Shaping a nanobody against a MoaD/ThiS family protein

The target is a MoaD/ThiS family protein from a Gemmatimonadaceae bacterium. Its site combines largely hydrophobic strands with neighboring loops and helices.

Target sequence: MITIELPRSLIGPNDKGTIVLQENFRTVGDAIRALETHTPAAIDSVLDERGNLRQHVNVFLNAENTRFLNGLDTPAPDGSRIFVIGAISGG

Starting nanobody: QVQLVESGGGLVQAGDSLRLSCAASGLTFSDNSFGWFRQAPGREREFVASINWEGKPMYGTDSVKGRFAISRDNAKNTMYLQMNSLKPEDTAVYYCAAADPRVGLFDFEYWGQGTQVTVSS

Computed backbone of the complex, before any changes:
């Protein structure tokens, strides 16, 4: 089970901010790609067309920025919480 | 009503330091998480650093980690960003933001108007 926290400023006011995935995933990237079936609009805000993390999007595994780990290849243990902090054109 | 006001920006030379401040009012400061974002002309606003209600920092990129330090002073209702070894690529408008962790730890709801930092070569 993996929990993904998505800010509504990144994905829109009508989408769920917390997604609980019951599956096990090997990596953070695999968990994020599973969002395609739950909230397809969110995946385009997080990943570019090549499947890489967008330049101004930060993904944290618990409290650690995955950019300081193995990026999307960072292992995602069961029970992990993934936080997404994006670059948004704020008001 | 919530208000966040940034200060401490300016024009400096590469290698200099600056300390940004974010004064908050209209919220219970100690209950909130805060963050710094920056936006250079023609670019998207990017995450720089955040600090939760317990004072635990998080940083956005390798280029800022080790050079920038986020801190908070709950007694003064103020958050800080210490920026050392500044580079021209740090030139941007810096915004502070606040999030109530009971809604979402990094679901930033409130934003300041920004303070300009310009680093000349």
């Amino acid at each position: 089970m993996i929990t993904i926290e998505l800010p509504r400023s990144l994905i829109g006011p009508n989408d769920k901010g917390t997604i609980v995935l019951q599956e096990n995933f090997r990596t953070v990237g695999d968990a994020i790609r599973a969002l395609e079936t739950h909230t397809p609009a969110a995946i385009d805000s997080v990943l570019d067309e090549r499947g890489n993390l967008r330049q101004h999007v930060n993904v944290f595994l618990n409290a650690e920025n995955t950019r300081f780990l193995n990026g999307l290849d960072t292992p995602a243990p069961d029970g992990s919480r993934i936080f997404v902090i994006g670059a948004i054109s704020g008001g | 009503q919530v208000q966040l006001v940034e200060s401490g920006g300016g024009l400096v030379q590469a290698g200099d330091s600056l300390r940004l401040s974010c004064a908050a009012s209209g919220l219970t400061f100690s209950d909130n998480s805060f963050g710094w974002f920056r936006q250079a002309p023609g670019r998207e606003r990017e995450f720089v650093a955040s600090i939760n209600w317990e004072g635990k920092p998080m940083y956005g990129t390798d280029s800022v980690k080790g050079r920038f330090a986020i801190s908070r002073d709950n007694a003064k209702n103020t958050m800080y960003l210490q920026m050392n070894s500044l580079k021209p690529e740090d030139t941007a408008v810096y915004y502070c933001a606040a999030a109530d962790p009971r809604v979402g730890l990094f679901d930033f709801e409130y934003w300041g108007q920004g303070t300009q930092v310009t680093v000349s070569s």

The structures and binding effects described here may be plausible, but they are computed, not measured. Residues are numbered sequentially along each chain, not by an antibody scheme.

At the start, the binder's Phe47 (framework), Met58 (CDR2), Leu105 and Phe106 (CDR3) together cover the target's Phe60, Phe83 and Ile85. Binder Asp107 forms a salt bridge with target Arg8. Binder Tyr59 and Gly60 make backbone hydrogen bonds to target Asn65, while binder Asp62 and Lys65 rest against target Phe68. Each design is made from, and compared with, the current lead, initially this nanobody.

What happens with L105P+D107Y in CDR3? The pair is predicted to be damaging. Binder Leu105 normally lies against target Phe83, and Asp107 against target Pro7 and Arg8, but the variant cannot be placed reliably. Proline may constrain the loop, and tyrosine lacks aspartate's charge, so either could be responsible.

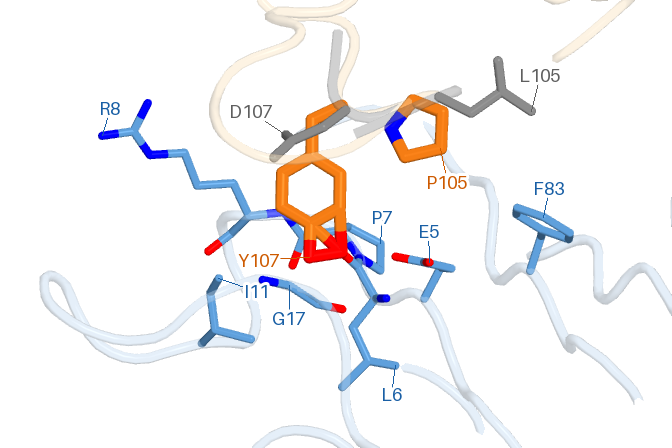
L105P+D107Y near target Pro7, Arg8 and Phe83, with old side chains gray, new ones orange and target residues blue. The close-ups each come from a single predicted structure, whose polar contacts are dashed; some don't hold up in repeat predictions, and the text doesn't count them.

How does K56F+M58T+L105M+F106L fare across CDR2 and CDR3? The prediction is that it is damaging. Binder Lys56 only grazes target Ala63, but the other replaced residues cover target Phe60, Phe83 and Ile85. Reshaping so much of that cover may spoil the fit, though no dependable pose emerges to show how.

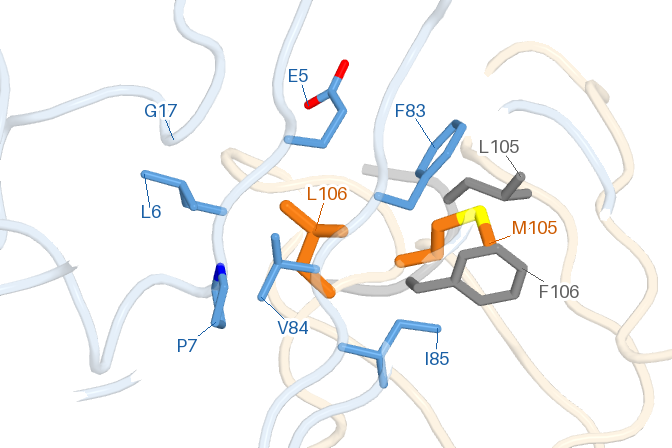
L105M+F106L beside target Pro7, Phe83 and Ile85.

What about D107Y alone? This change is predicted to be damaging. The binding arrangement again becomes uncertain. A bulky, neutral ring cannot reproduce the salt bridge to target Arg8, which suggests that this position needs a small acidic side chain.

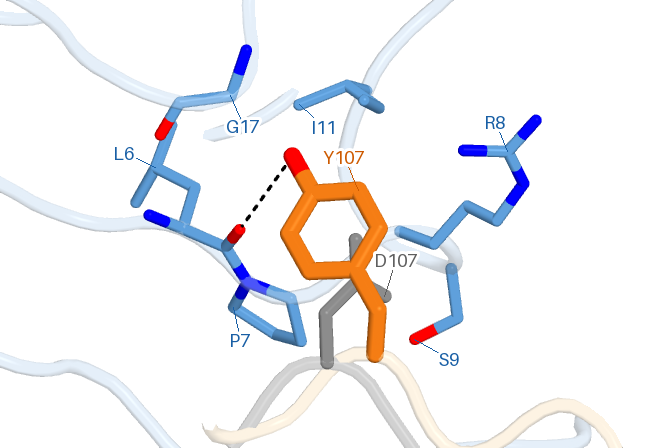
D107Y near target Pro7, Arg8 and Ser9.

Does Y59I in CDR2 make a difference? It is predicted to be tolerated, with no gain, and is not kept. The hydrogen bond to target Asn65 persists, presumably because it comes from the binder's backbone, which isoleucine supplies equally well.

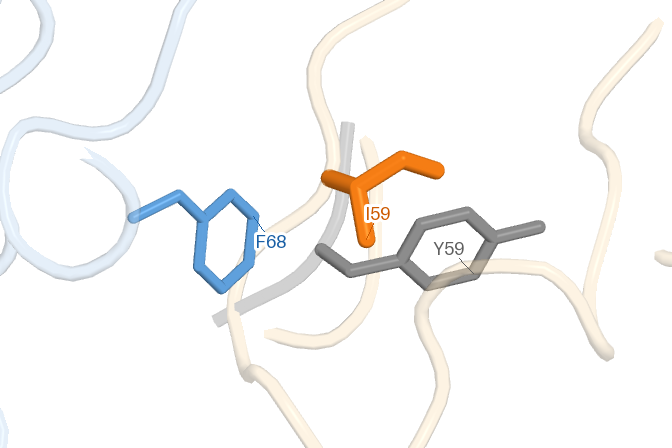
Y59I with target Phe68.

And F106L by itself? The predicted effect is neutral, so the current lead stands. Leucine covers target Phe83 and Ile85 as phenylalanine does, suggesting that an aliphatic side chain can serve here. Binder Phe37 also meets target Ile88, and binder Leu105 meets target Glu5, without net benefit.

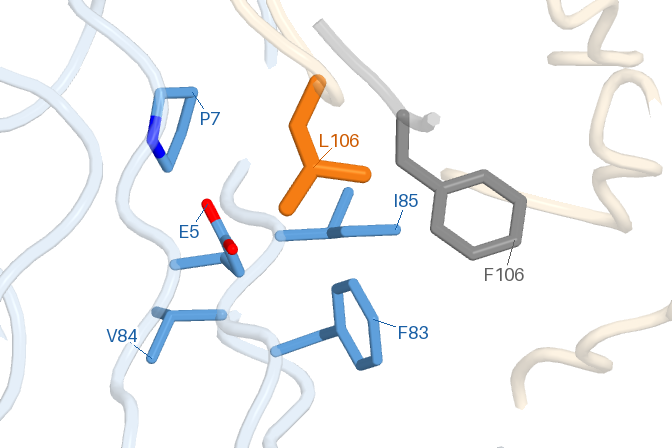
F106L beside target Glu5, Phe83 and Ile85.

What follows from Y59L+L105V+F106R+D107Y? A damaging effect is predicted. No trustworthy pose is found, but the design puts a charge where binder Phe106 meets hydrophobic target residues, and removes the acid facing target Arg8. D107Y alone could account for the result.

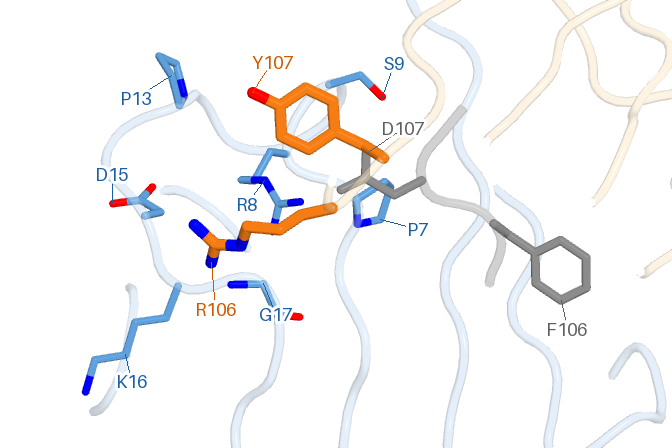
F106R+D107Y, laid onto the earlier design's pose, near target Pro7, Arg8 and Ser9.

How does CDR3 respond to L105I+F106W? The pair is predicted to be tolerated, but brings no gain and is set aside. Ile105 still touches target Phe83, and Trp106 still covers target Phe83 and Ile85. This surface seems to accept several hydrophobic shapes.

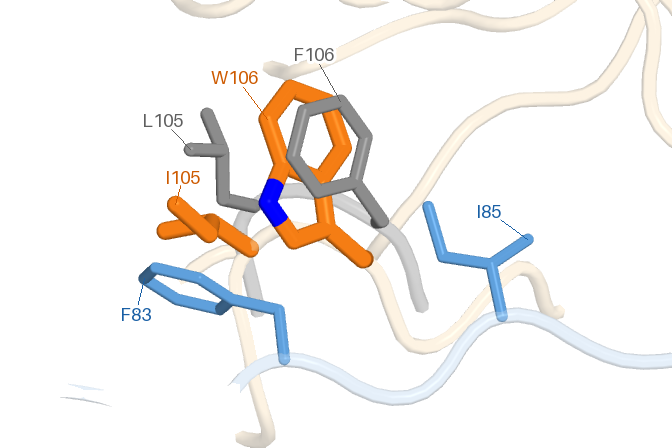
L105I+F106W with target Phe83 and Ile85.

What does N52T+M58F do in CDR2? It is predicted to be advantageous and becomes the current lead. Where binder Met58 reaches target Phe60 and Ala63, Phe58 also reaches target Asn62 and Phe83. A broad, rigid ring plausibly suits these aromatic neighbors better than a flexible chain. Binder position 52 has no lasting contact before or after, though its contribution cannot be separated.

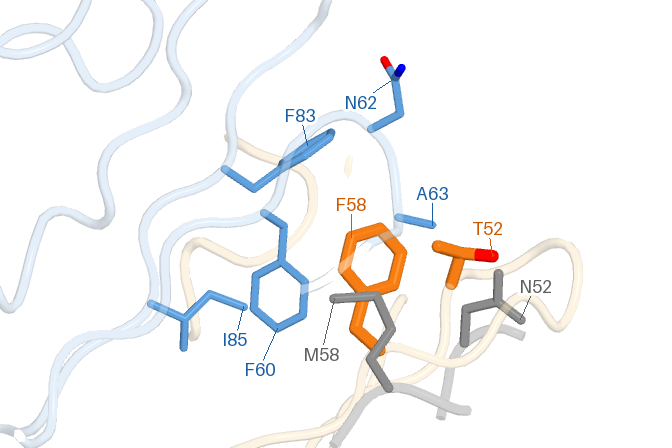
N52T+M58F with target Phe60, Asn62, Ala63 and Phe83.

What comes of W53T+R102E+V103I+E109D? Together these changes are predicted to be advantageous, and all are carried forward. Binder Asp109 forms a salt bridge with target Arg8 that the longer Glu109 does not. Binder positions 53 and 102 still lack steady contacts, and 103 still only brushes Arg8. The added charge pairing is a reasonable explanation, but it is not tested alone.

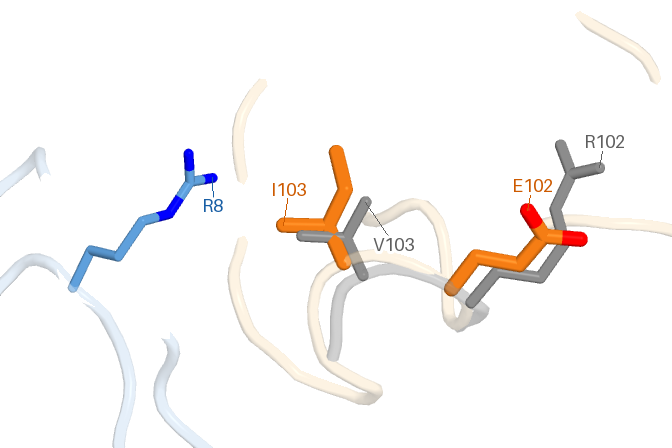
R102E+V103I with target Arg8.

Does N32Y in CDR1 matter? The change is predicted to be advantageous and joins the current lead. Neither asparagine nor tyrosine holds a contact with the target, yet binder Phe106 now reaches target Phe60. Tyrosine may help position CDR3, although the contacts do not show how.

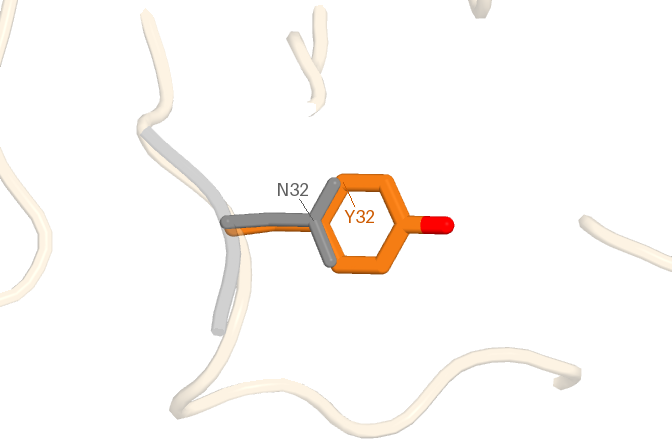
N32Y, with no target residue close enough to be drawn.

What is the effect of P57L in CDR2? It is predicted to be damaging. Both residues merely skim target Ala63, but binder Phe58 loses target Asn62, and binder Phe106 loses target Phe60. Proline's rigidity may hold the neighboring ring in place.

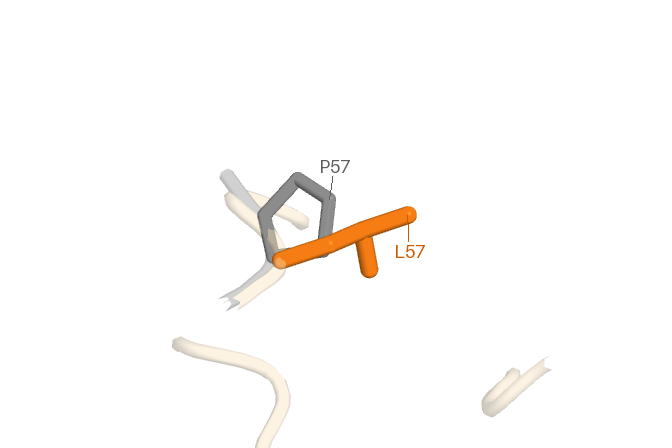
P57L, with no target residue near enough to appear.

How does Y59F+L105F+F106Y+D109S compare? The prediction is severely damaging. Binder Phe59 keeps its bond to target Asn65, and Phe105 stays on target Phe83, but Tyr106 misses target Phe60 and Ser109 gives up the bridge to target Arg8. Framework contacts present in the current lead also vanish: binder Phe37 with target Ile88, Glu44 with target Ala87, and the backbone hydrogen bond from Arg45 to target Ile88. No single change can be blamed.

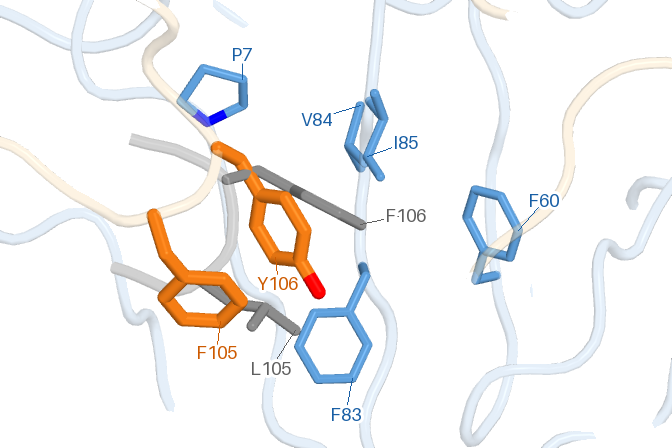
L105F+F106Y beside target Phe60, Phe83 and Ile85.

What about Y59F+L105M? This pair is predicted to be damaging. The bond to target Asn65 and the contact with target Phe83 both survive, yet binder Phe106 parts from target Phe60. Even conservative changes may shift the surrounding packing.

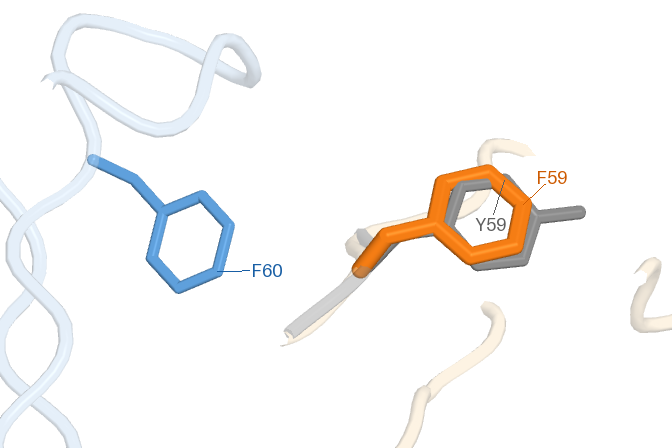
Y59F with target Phe60.

What happens with F106G? It is predicted to be severely damaging. Binder Phe106 spans target Phe60, Phe83 and Ile85, whereas glycine only grazes target Pro7, Val84 and Ile85. Binder Glu44 and Arg45 also lose their hold on target Ala87 and Ile88. Removing the ring probably leaves a hydrophobic gap and a looser loop.

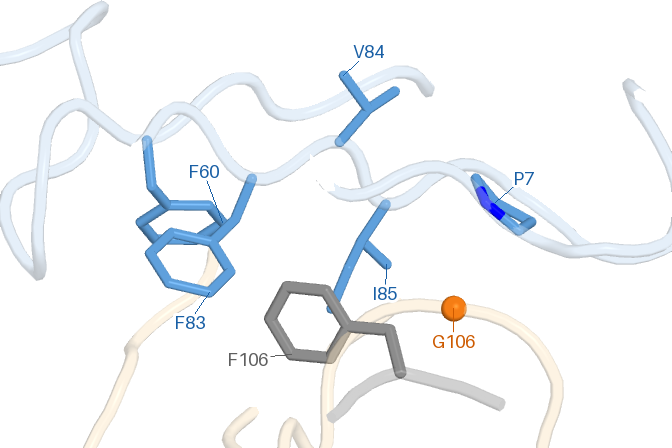
F106G beside target Pro7, Phe60, Phe83 and Ile85.

Where does P57N+F58L+F106Y+D109G take the design? Its predicted effect is severely damaging. Binder Asn57 leaves target Ala63, Leu58 misses target Asn62, Tyr106 misses target Phe60, and Gly109 cannot pair with target Arg8. The framework also shifts, losing contacts with target Ile88 while forming new ones with target His56 and Ala87. Poorer packing and lost charge may both contribute.

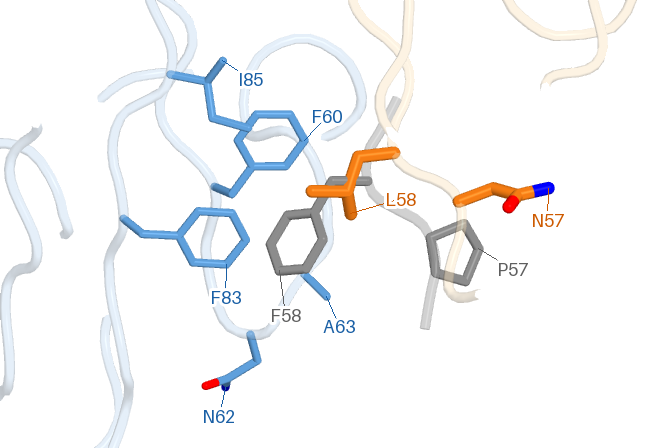
P57N+F58L with target Phe60, Asn62, Ala63 and Phe83.

How does I103N in CDR3 fare? It is predicted to be damaging. Asparagine sits against target Arg8 more fully than isoleucine does, but binder Phe106 loses target Phe60. Closer contact at the edge apparently fails to offset disturbed hydrophobic packing.

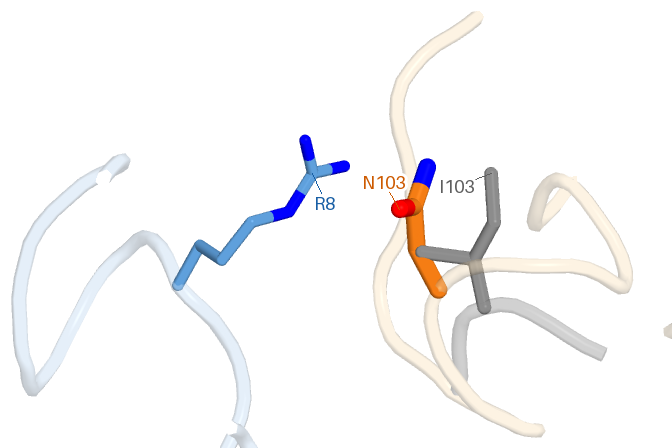
I103N beside target Arg8.

What if R102E and V103I are reversed, through E102R+I103V? The reversal is predicted to be tolerated, leaving the current lead in place. Binder position 102 remains without steady contact, and 103 still brushes target Arg8. New hydrogen bonds from binder Arg43 and Thr61 to target His56 and Asn58 bring no net gain, nor does binder Phe106 meeting target Pro7. This points toward E109D or W53T as the source of the earlier benefit.

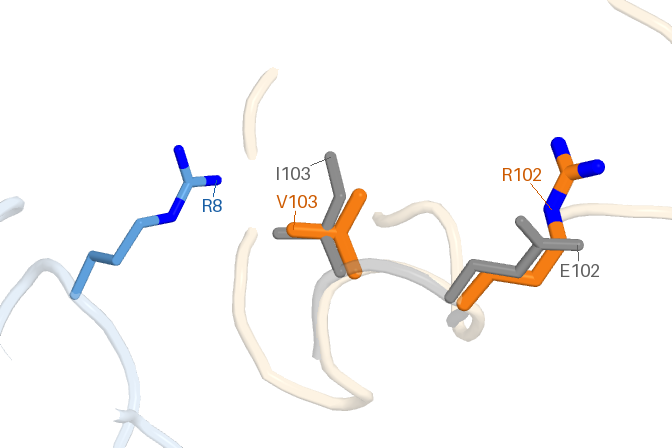
E102R+I103V with target Arg8.

The best design overall carries N32Y+N52T+W53T+M58F+R102E+V103I+E109D. It is predicted to bind far better than the starting nanobody, with moderate confidence in the modelled interface.

Final sequence: QVQLVESGGGLVQAGDSLRLSCAASGLTFSDYSFGWFRQAPGREREFVASITTEGKPFYGTDSVKGRFAISRDNAKNTMYLQMNSLKPEDTAVYYCAAADPEIGLFDFDYWGQGTQVTVSS

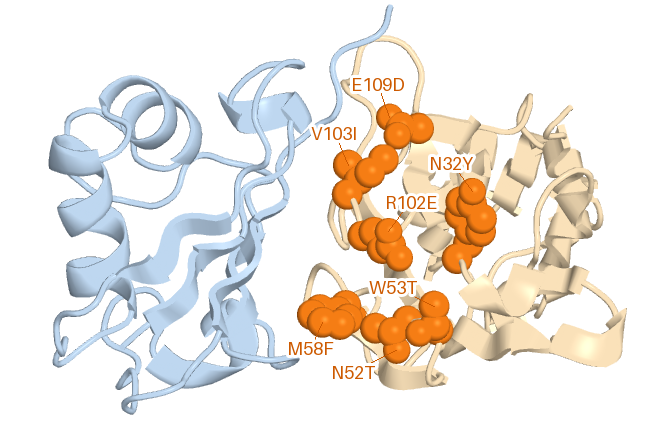
The final complex, with the target pale blue, the binder pale orange and side chains that differ from the start as orange spheres.

The predictions favor a binder that covers the target's Phe60, Phe83 and Ile85 with hydrophobic side chains: Phe47, phenylalanine at 58, leucine or perhaps isoleucine at 105, and a bulky residue at 106. Leucine and tryptophan are tolerated at 106 in the starting design, while the best design has phenylalanine reaching target Phe60. Opposite target Arg8, they favor aspartate at binder position 107 and, less certainly, at 109. Backbone hydrogen bonds secure the edges, from binder 59 and 60 to target Asn65 and from binder Arg45 to target Ile88. The binder's Tyr32, Pro57 and a branched hydrophobic residue at 103 appear to help indirectly.

The changes to avoid are D107Y, P57L, I103N and especially F106G, along with combinations that put tyrosine at 106 while removing the acid at 109.